# Designing a nanobody against a Cronobacter peptidoglycan-binding domain

Target, a peptidoglycan-binding domain-containing protein from Cronobacter: MRHYHKPRIFRLSGSVGACSSNNSEDVAKIQENIIEAGYSRKTGRSIKRDDKCSADTIEAIRWYQRLLNISVTGLCQSHGYLVC

Starting nanobody, numbered sequentially rather than by an antibody scheme: EVQLVESGGGLVEAGGSLRLSCVASGLTSDDYVMAWFRQVPGQEREFVSHILWSDGDTYYADSVKGRFTISRDNAKNAMYLQMNELKPDDTAVYYCAALTFFDDDGGYYIPKLFWGQGTQVTVSS

Predicted structure:
Amino acid sequence: MRHYHKPRIFRLSGSVGACSSNNSEDVAKIQENIIEAGYSRKTGRSIKRDDKCSADTIEAIRWYQRLLNISVTGLCQSHGYLVC
Amino acid sequence: EVQLVESGGGLVEAGGSLRLSCVASGLTSDDYVMAWFRQVPGQEREFVSHILWSDGDTYYADSVKGRFTISRDNAKNAMYLQMNELKPDDTAVYYCAALTFFDDDGGYYIPKLFWGQGTQVTVSS
């Protein structure tokens, strides 16, 4: 049996957002989770799966935070990845 | 439906210990994380610790490292926070939280964050 399971819950190696480490693997995982949550369909906006924390990705992080009903900072911290 | 129930809070002298419990129901896979947050009135909830349910990986806020220990009991769907060397600054309402994902009909994978009602911890000096 072939398992493909992309982890959706993970701990960041550094912060993601403005003035952050923005490690490419962390950014990619966050972008994928946002896309899989239906960002484009629900907002009419899009982000690329490009592993770069651009302004578009920061806005998408804010949307994801609103979806989770948490503080809307545009910043995912390494210790708070749980609620990105 | 997911429900989280905290217990074990109370009044304790500085330097003392408490053990908080959180019992979860309605979580149907092991692909979730459970966490403790705490909140002082007038402030935002502060992350305390989490445990990733699939592999038991743990993480702690710097302010509690070495004093608090998070653990789990898979058979009881329970998470615990052992709090040692308590300080007045640890006084807060402690919340259990769980993050999981649900498939919707459109093929999207929707994150949901669940909260318990909280348990008061008061540390007197």

All structures and effects here come from computational predictions, not measurements.

## The surface around target Y81 and R11

Trial 1. What does A35->Y/H50->W/F101->I do across the three CDRs?

Result: The design is expected to be a stronger binder and becomes the current lead. Y35 grazes target G80 and Y81, where alanine grazed L82. W50 trades histidine's contact with target Y81 for packing on R11 and a hydrogen bond to H79's backbone. I101 keeps target I9 but leaves R8. No swap can claim the gain alone.

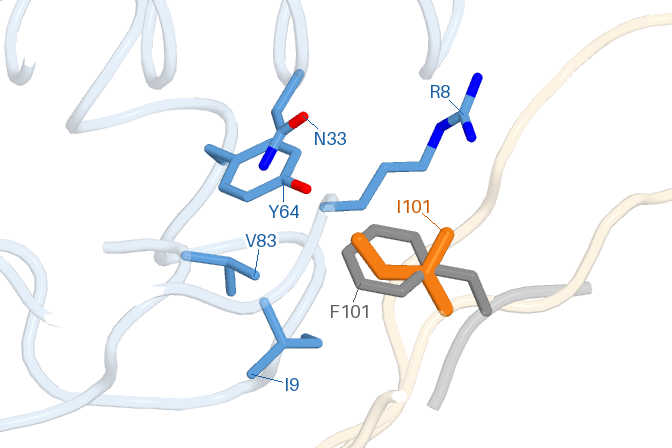
F101->I near target R8 and I9, with the old side chain gray, the new one orange and target residues blue. These views use one predicted model apiece and draw its polar contacts as dashes; the discussion ignores those that don't recur across predictions.

Trial 2. What happens when CDR1 reverts through Y35->A?

Result: A weaker binder is expected. Alanine loses the light touch on target G80 and Y81, so tyrosine seems to contribute despite its modest contact.

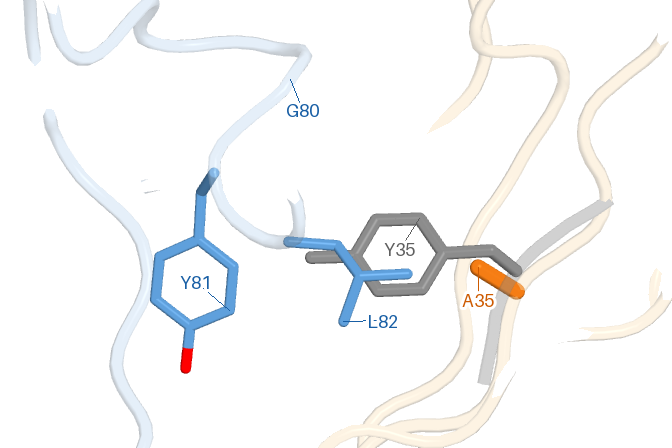
Y35->A beside target G80, Y81 and L82.

Trial 3. How does Y35->F compare with the current lead?

Result: This variant is expected to bind much more weakly, although F35 packs against target Y81. Only the hydroxyl is missing, which suggests that a ring here needs a polar tip.

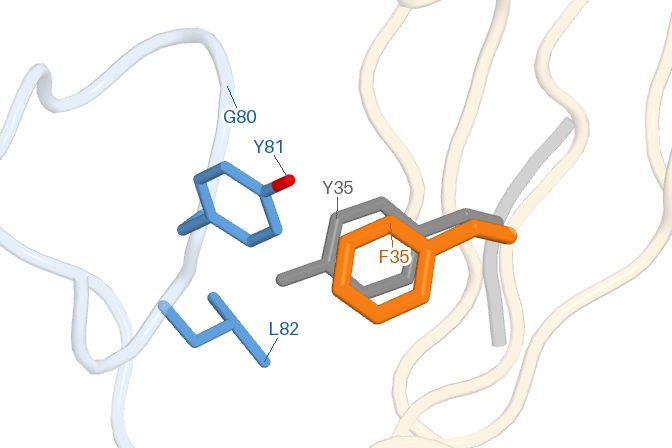
Y35->F with target G80, Y81 and L82.

Trial 4. What follows from reversing a CDR2 charge with D57->K?

Result: Expect a weaker binder. The salt bridge to target R11 disappears, as does binder W50's packing on it. Lysine's positive charge probably repels the arginine.

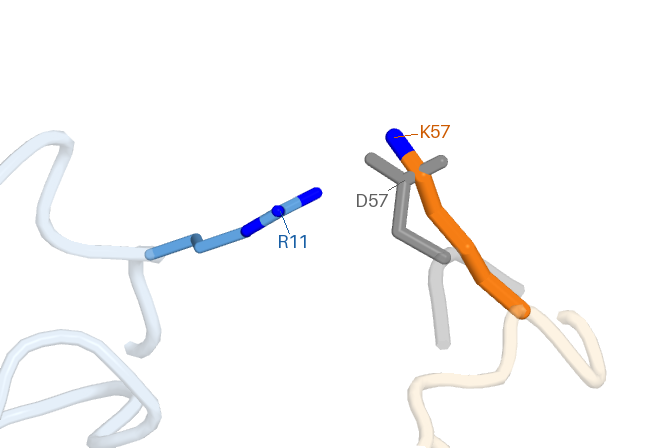
D57->K near target R11.

## CDR3 and CDR1 at the target's helices and N-terminal loop

Trial 5. How does P111->F fare in CDR3?

Result: The prediction is a much weaker binder. Proline nestles against target Y64, L67 and L68, whereas the variant cannot be placed reliably. Phenylalanine may be too large, or the loop may need proline's rigidity.

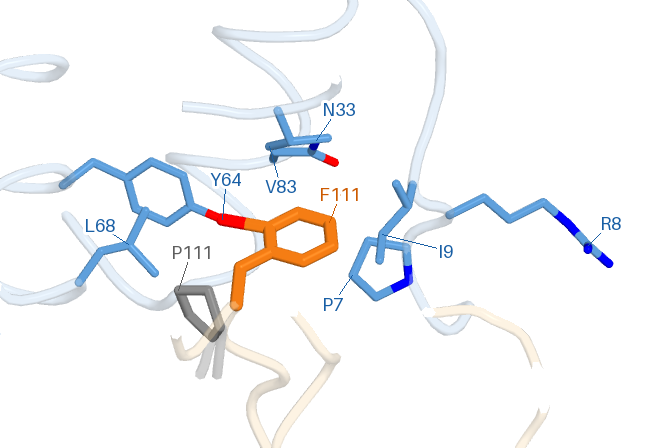
P111->F among target P7, Y64, L68 and neighbors.

Trial 6. What does Y108->A change in the same loop?

Result: Binding is expected to weaken. Tyrosine covers target A37, G38 and R41, while alanine keeps only A37 and picks up Y4. A broad ring probably covers this helix end better than a methyl group.

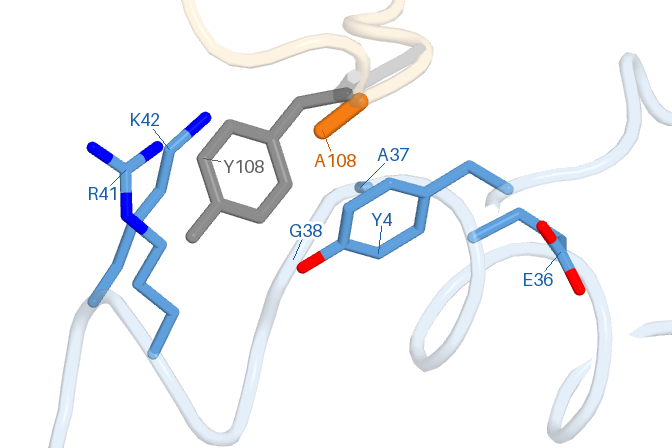
Y108->A near target Y4, A37, G38 and R41.

Trial 7. What is the effect of D31->V in CDR1?

Result: A stronger binder is expected, and it becomes the current lead. Aspartate's hydrogen bond to the backbone of target I9 goes, and valine makes no lasting contact. However, binder Y32 now hydrogen-bonds to target K6 and packs on I9, while binder D104 pairs with target K42. The benefit seems indirect, and comes despite losing the bridge from binder D57 to target R11.

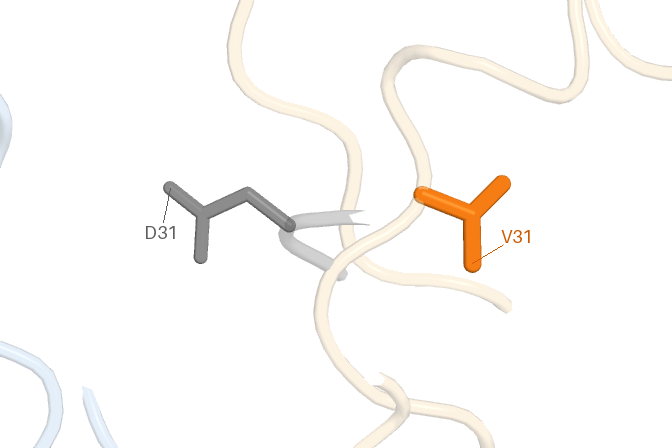
D31->V, with the old binder laid onto the new pose and no target residue close enough to draw.

Trial 8. How does CDR3 respond to Y109->G?

Result: The variant is expected to be a weaker binder. Tyrosine lies along target Y4, H5 and K6, whereas glycine offers just a backbone hydrogen bond to H5. Lost packing and added flexibility are plausible causes.

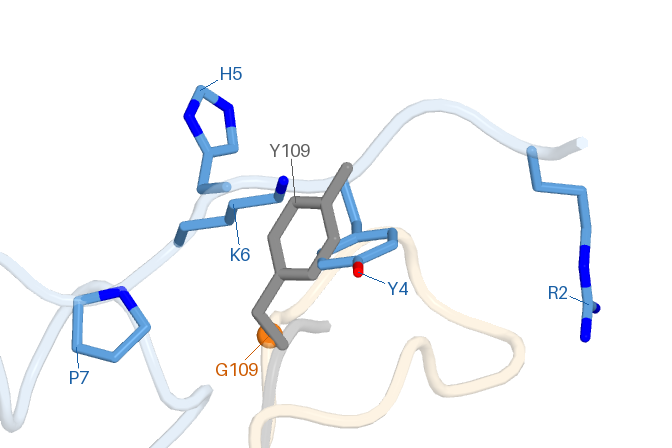
Y109->G beside target Y4, H5 and K6.

Trial 9. What about D103->Y, also in CDR3?

Result: Predicted binding falls sharply. Aspartate has no steady target partner; tyrosine reaches target Y4, while binder V33 loses target I9. These contacts do not explain so large a drop.

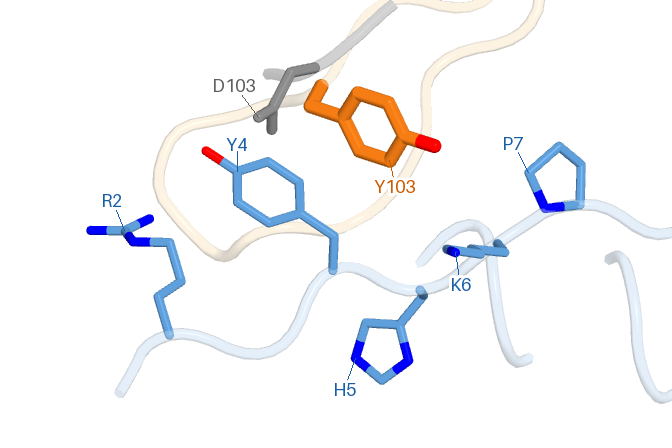
D103->Y near target R2, Y4 and K6.

Trial 10. How does Y32->F/Y35->A/W50->H fare in CDR1 and CDR2?

Result: Expect a much weaker binder. F32 packs on target K6, P7 and I9 but cannot hydrogen-bond to K6. A35 touches target L82 instead of Y81, forfeiting the hydrogen bond that the current lead's Y35 makes to Y81's backbone. H50 keeps target L82 but loses R11. Each loss could contribute.

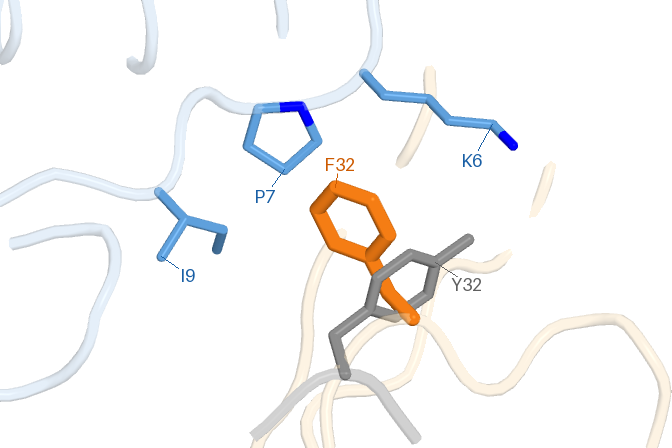
Y32->F beside target K6, P7 and I9.

## The target's basic side chains and their neighbors

Trial 11. What does G106->E do in CDR3?

Result: The design is expected to be a stronger binder and takes over as the current lead. Glycine only brushes target Y4, but glutamate forms salt bridges with target R41 and K42. Matching their positive charge is the likely gain.

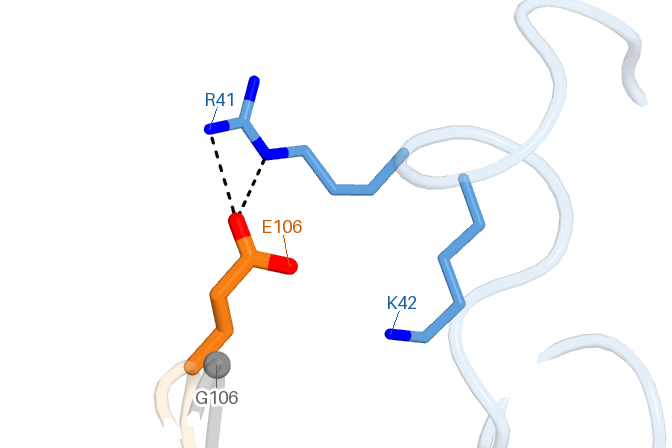
G106->E with target R41 and K42.

Trial 12. What happens with V31->D in this background?

Result: Weaker binding is expected. Unlike valine, aspartate engages the target, packing on P7 and hydrogen-bonding to R8's backbone. Yet binder Y32 loses target K6 and I9, suggesting that D31 draws CDR1 into a less favorable arrangement.

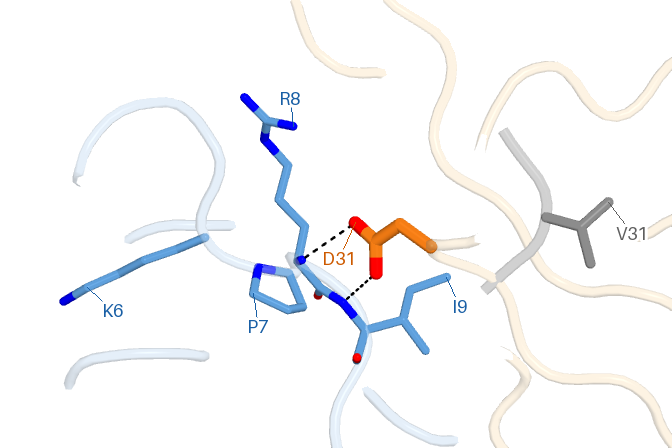
V31->D near target P7 and R8, with the old binder laid onto the new pose.

Trial 13. How does the conservative swap D103->E fare?

Result: It is expected to give a weaker binder. Glutamate gains a hydrogen bond to target H3, but binder E106 loses its bridge to target K42. With both larger replacements faring worse, the short aspartate may help shape CDR3.

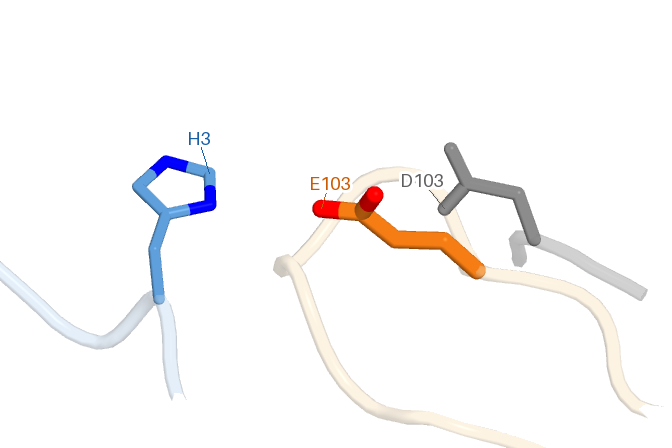
D103->E beside target H3.

Trial 14. What does V31->D/Y32->F/Y109->F do?

Result: The combination is predicted to bind more weakly. D31 hydrogen-bonds to the target backbone at R8 and I9, while F32 loses target K6 and merely skims I9. F109 leaves target Y4, H5 and K6 for R8 and E36. Since V31->D is unfavorable alone, the missing hydroxyls cannot be judged separately.

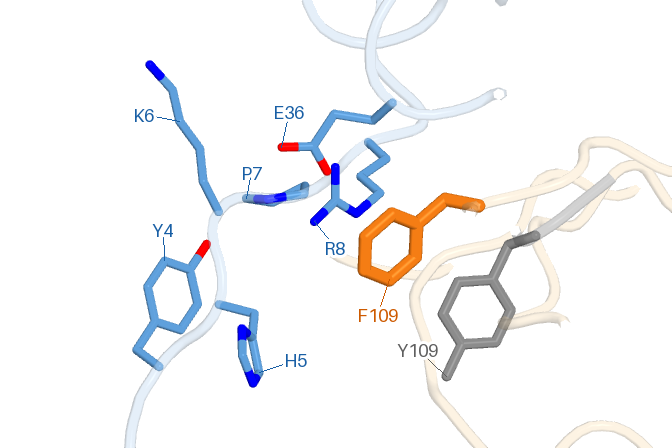
Y109->F among target Y4, H5, K6, R8 and E36.

## Along the length of CDR3

Trial 15. What comes of L113->F?

Result: The variant is expected to be an equally strong binder, and the current lead stays. Both residues use their backbone to hydrogen-bond with target L68 and N69, and both pack on I70 and Y81. Phenylalanine adds packing on L68 without evident benefit, perhaps because the backbone bonds matter more.

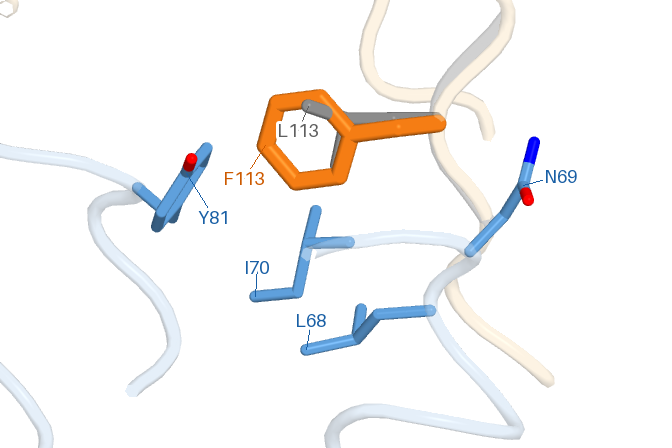
L113->F with target L68, N69, I70 and Y81.

Trial 16. How does T100->I fare?

Result: A weaker binder is expected. Neither residue holds a target contact, so the interface offers no explanation. Threonine's hydroxyl might support the loop's own fold.

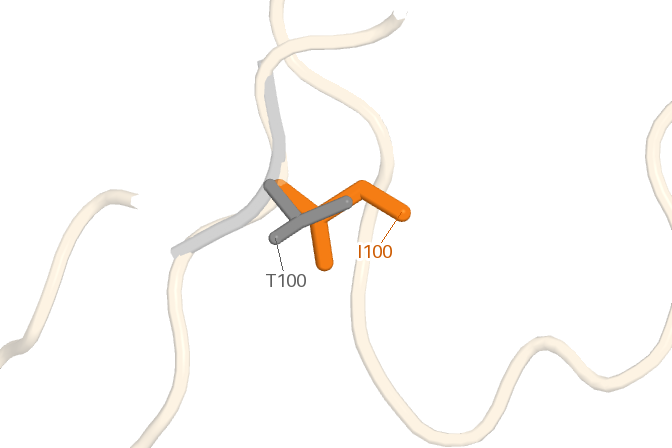
T100->I, with no target residue close enough to draw.

Trial 17. What is the effect of V31->D/F102->P/Y109->F?

Result: Binding is expected to be weaker. The pose shifts, with D31 engaging target P7, R8 and I9, and F109 moving from the Y4 stretch to target R8 and E36. Binder Y32 and Y35 lose their hydrogen bonds to the target. Position 102 has no steady contact before or after, and proline's share is unknown.

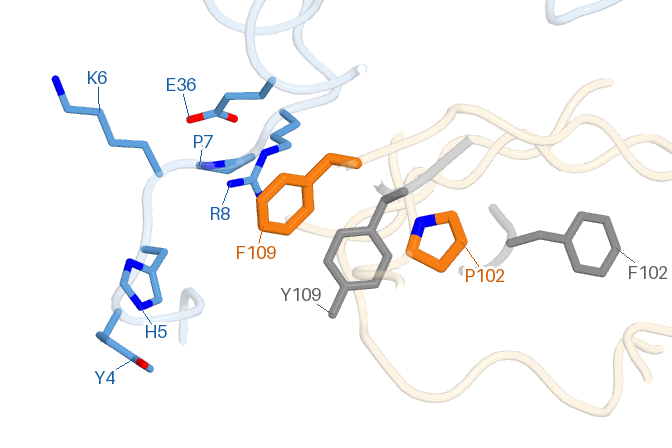
Y109->F and F102->P, with target Y4, H5, K6, R8 and E36.

Trial 18. And V31->D/T100->I/Y109->F?

Result: Expect a much weaker binder. In a shifted pose, D31 forms a salt bridge with target K6, I100 reaches target Y4, and F109 keeps target H5 but trades Y4 and K6 for E36. Binder Y32 and V33 both lose target I9. The swaps at 31 and 100 are each unfavorable alone and may compound here.

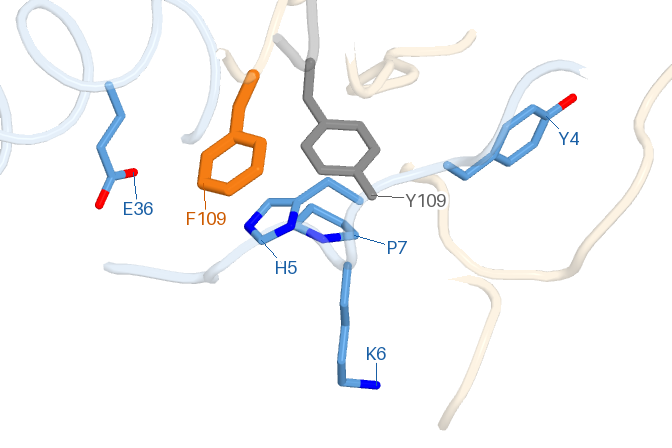
Y109->F near target Y4, H5, K6 and E36.

Trial 19. How does Y109->G fare with E106 present?

Result: This time a much weaker binder is expected. Tyrosine's packing on target Y4, H5 and K6 gives way to glancing contacts, and binder Y108 loses Y4 too. Both glycine trials suggest that this loop needs a substantial side chain to rest against.

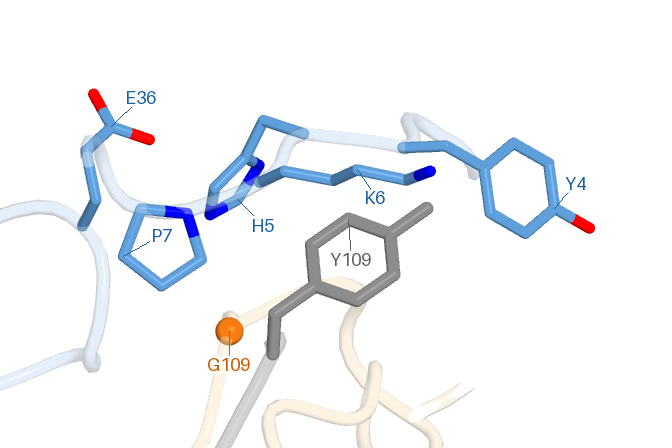
Y109->G near target Y4, H5, K6 and P7.

## The whole interface

The best design, from trial 11, carries D31->V/A35->Y/H50->W/F101->I/G106->E. Its modelled interface is confident, and it is expected to be a much stronger binder than the start.

Final nanobody: EVQLVESGGGLVEAGGSLRLSCVASGLTSDVYVMYWFRQVPGQEREFVSWILWSDGDTYYADSVKGRFTISRDNAKNAMYLQMNELKPDDTAVYYCAALTIFDDDEGYYIPKLFWGQGTQVTVSS

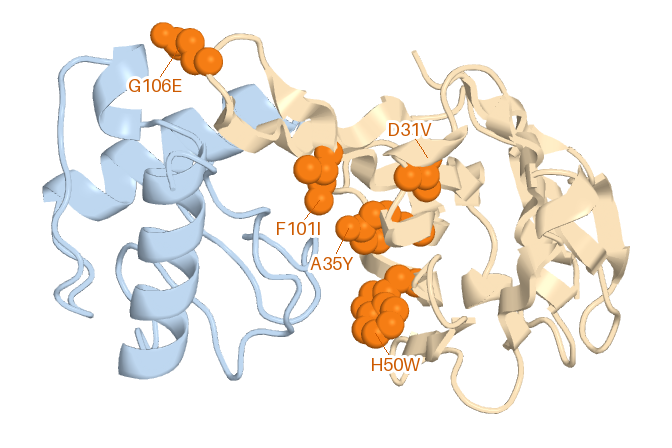
The final complex, with the target pale blue, the binder pale orange and changed side chains as orange spheres.

The predictions favor broad aromatic packing edged by acidic side chains. Binder Y108 covers target A37, G38 and R41, Y109 lines target Y4 through K6, and compact P111 fits against target Y64, L67 and L68. Binder D104 and E106 complement the basic patch at target R41 and K42.

Elsewhere, the models favor binder Y35, hydroxyl included, against target Y81, and valine over aspartate at 31, apparently letting binder Y32 engage target K6 and I9. Binder W50 and Y59 meet target R11, though neither is tested alone. At binder position 113, leucine and phenylalanine serve equally.

The predictions argue against lysine at binder position 57, phenylalanine at 35 or 111, stripping the rings from 108 or 109, and enlarging T100 or D103. A new contact is not enough if it displaces better ones nearby.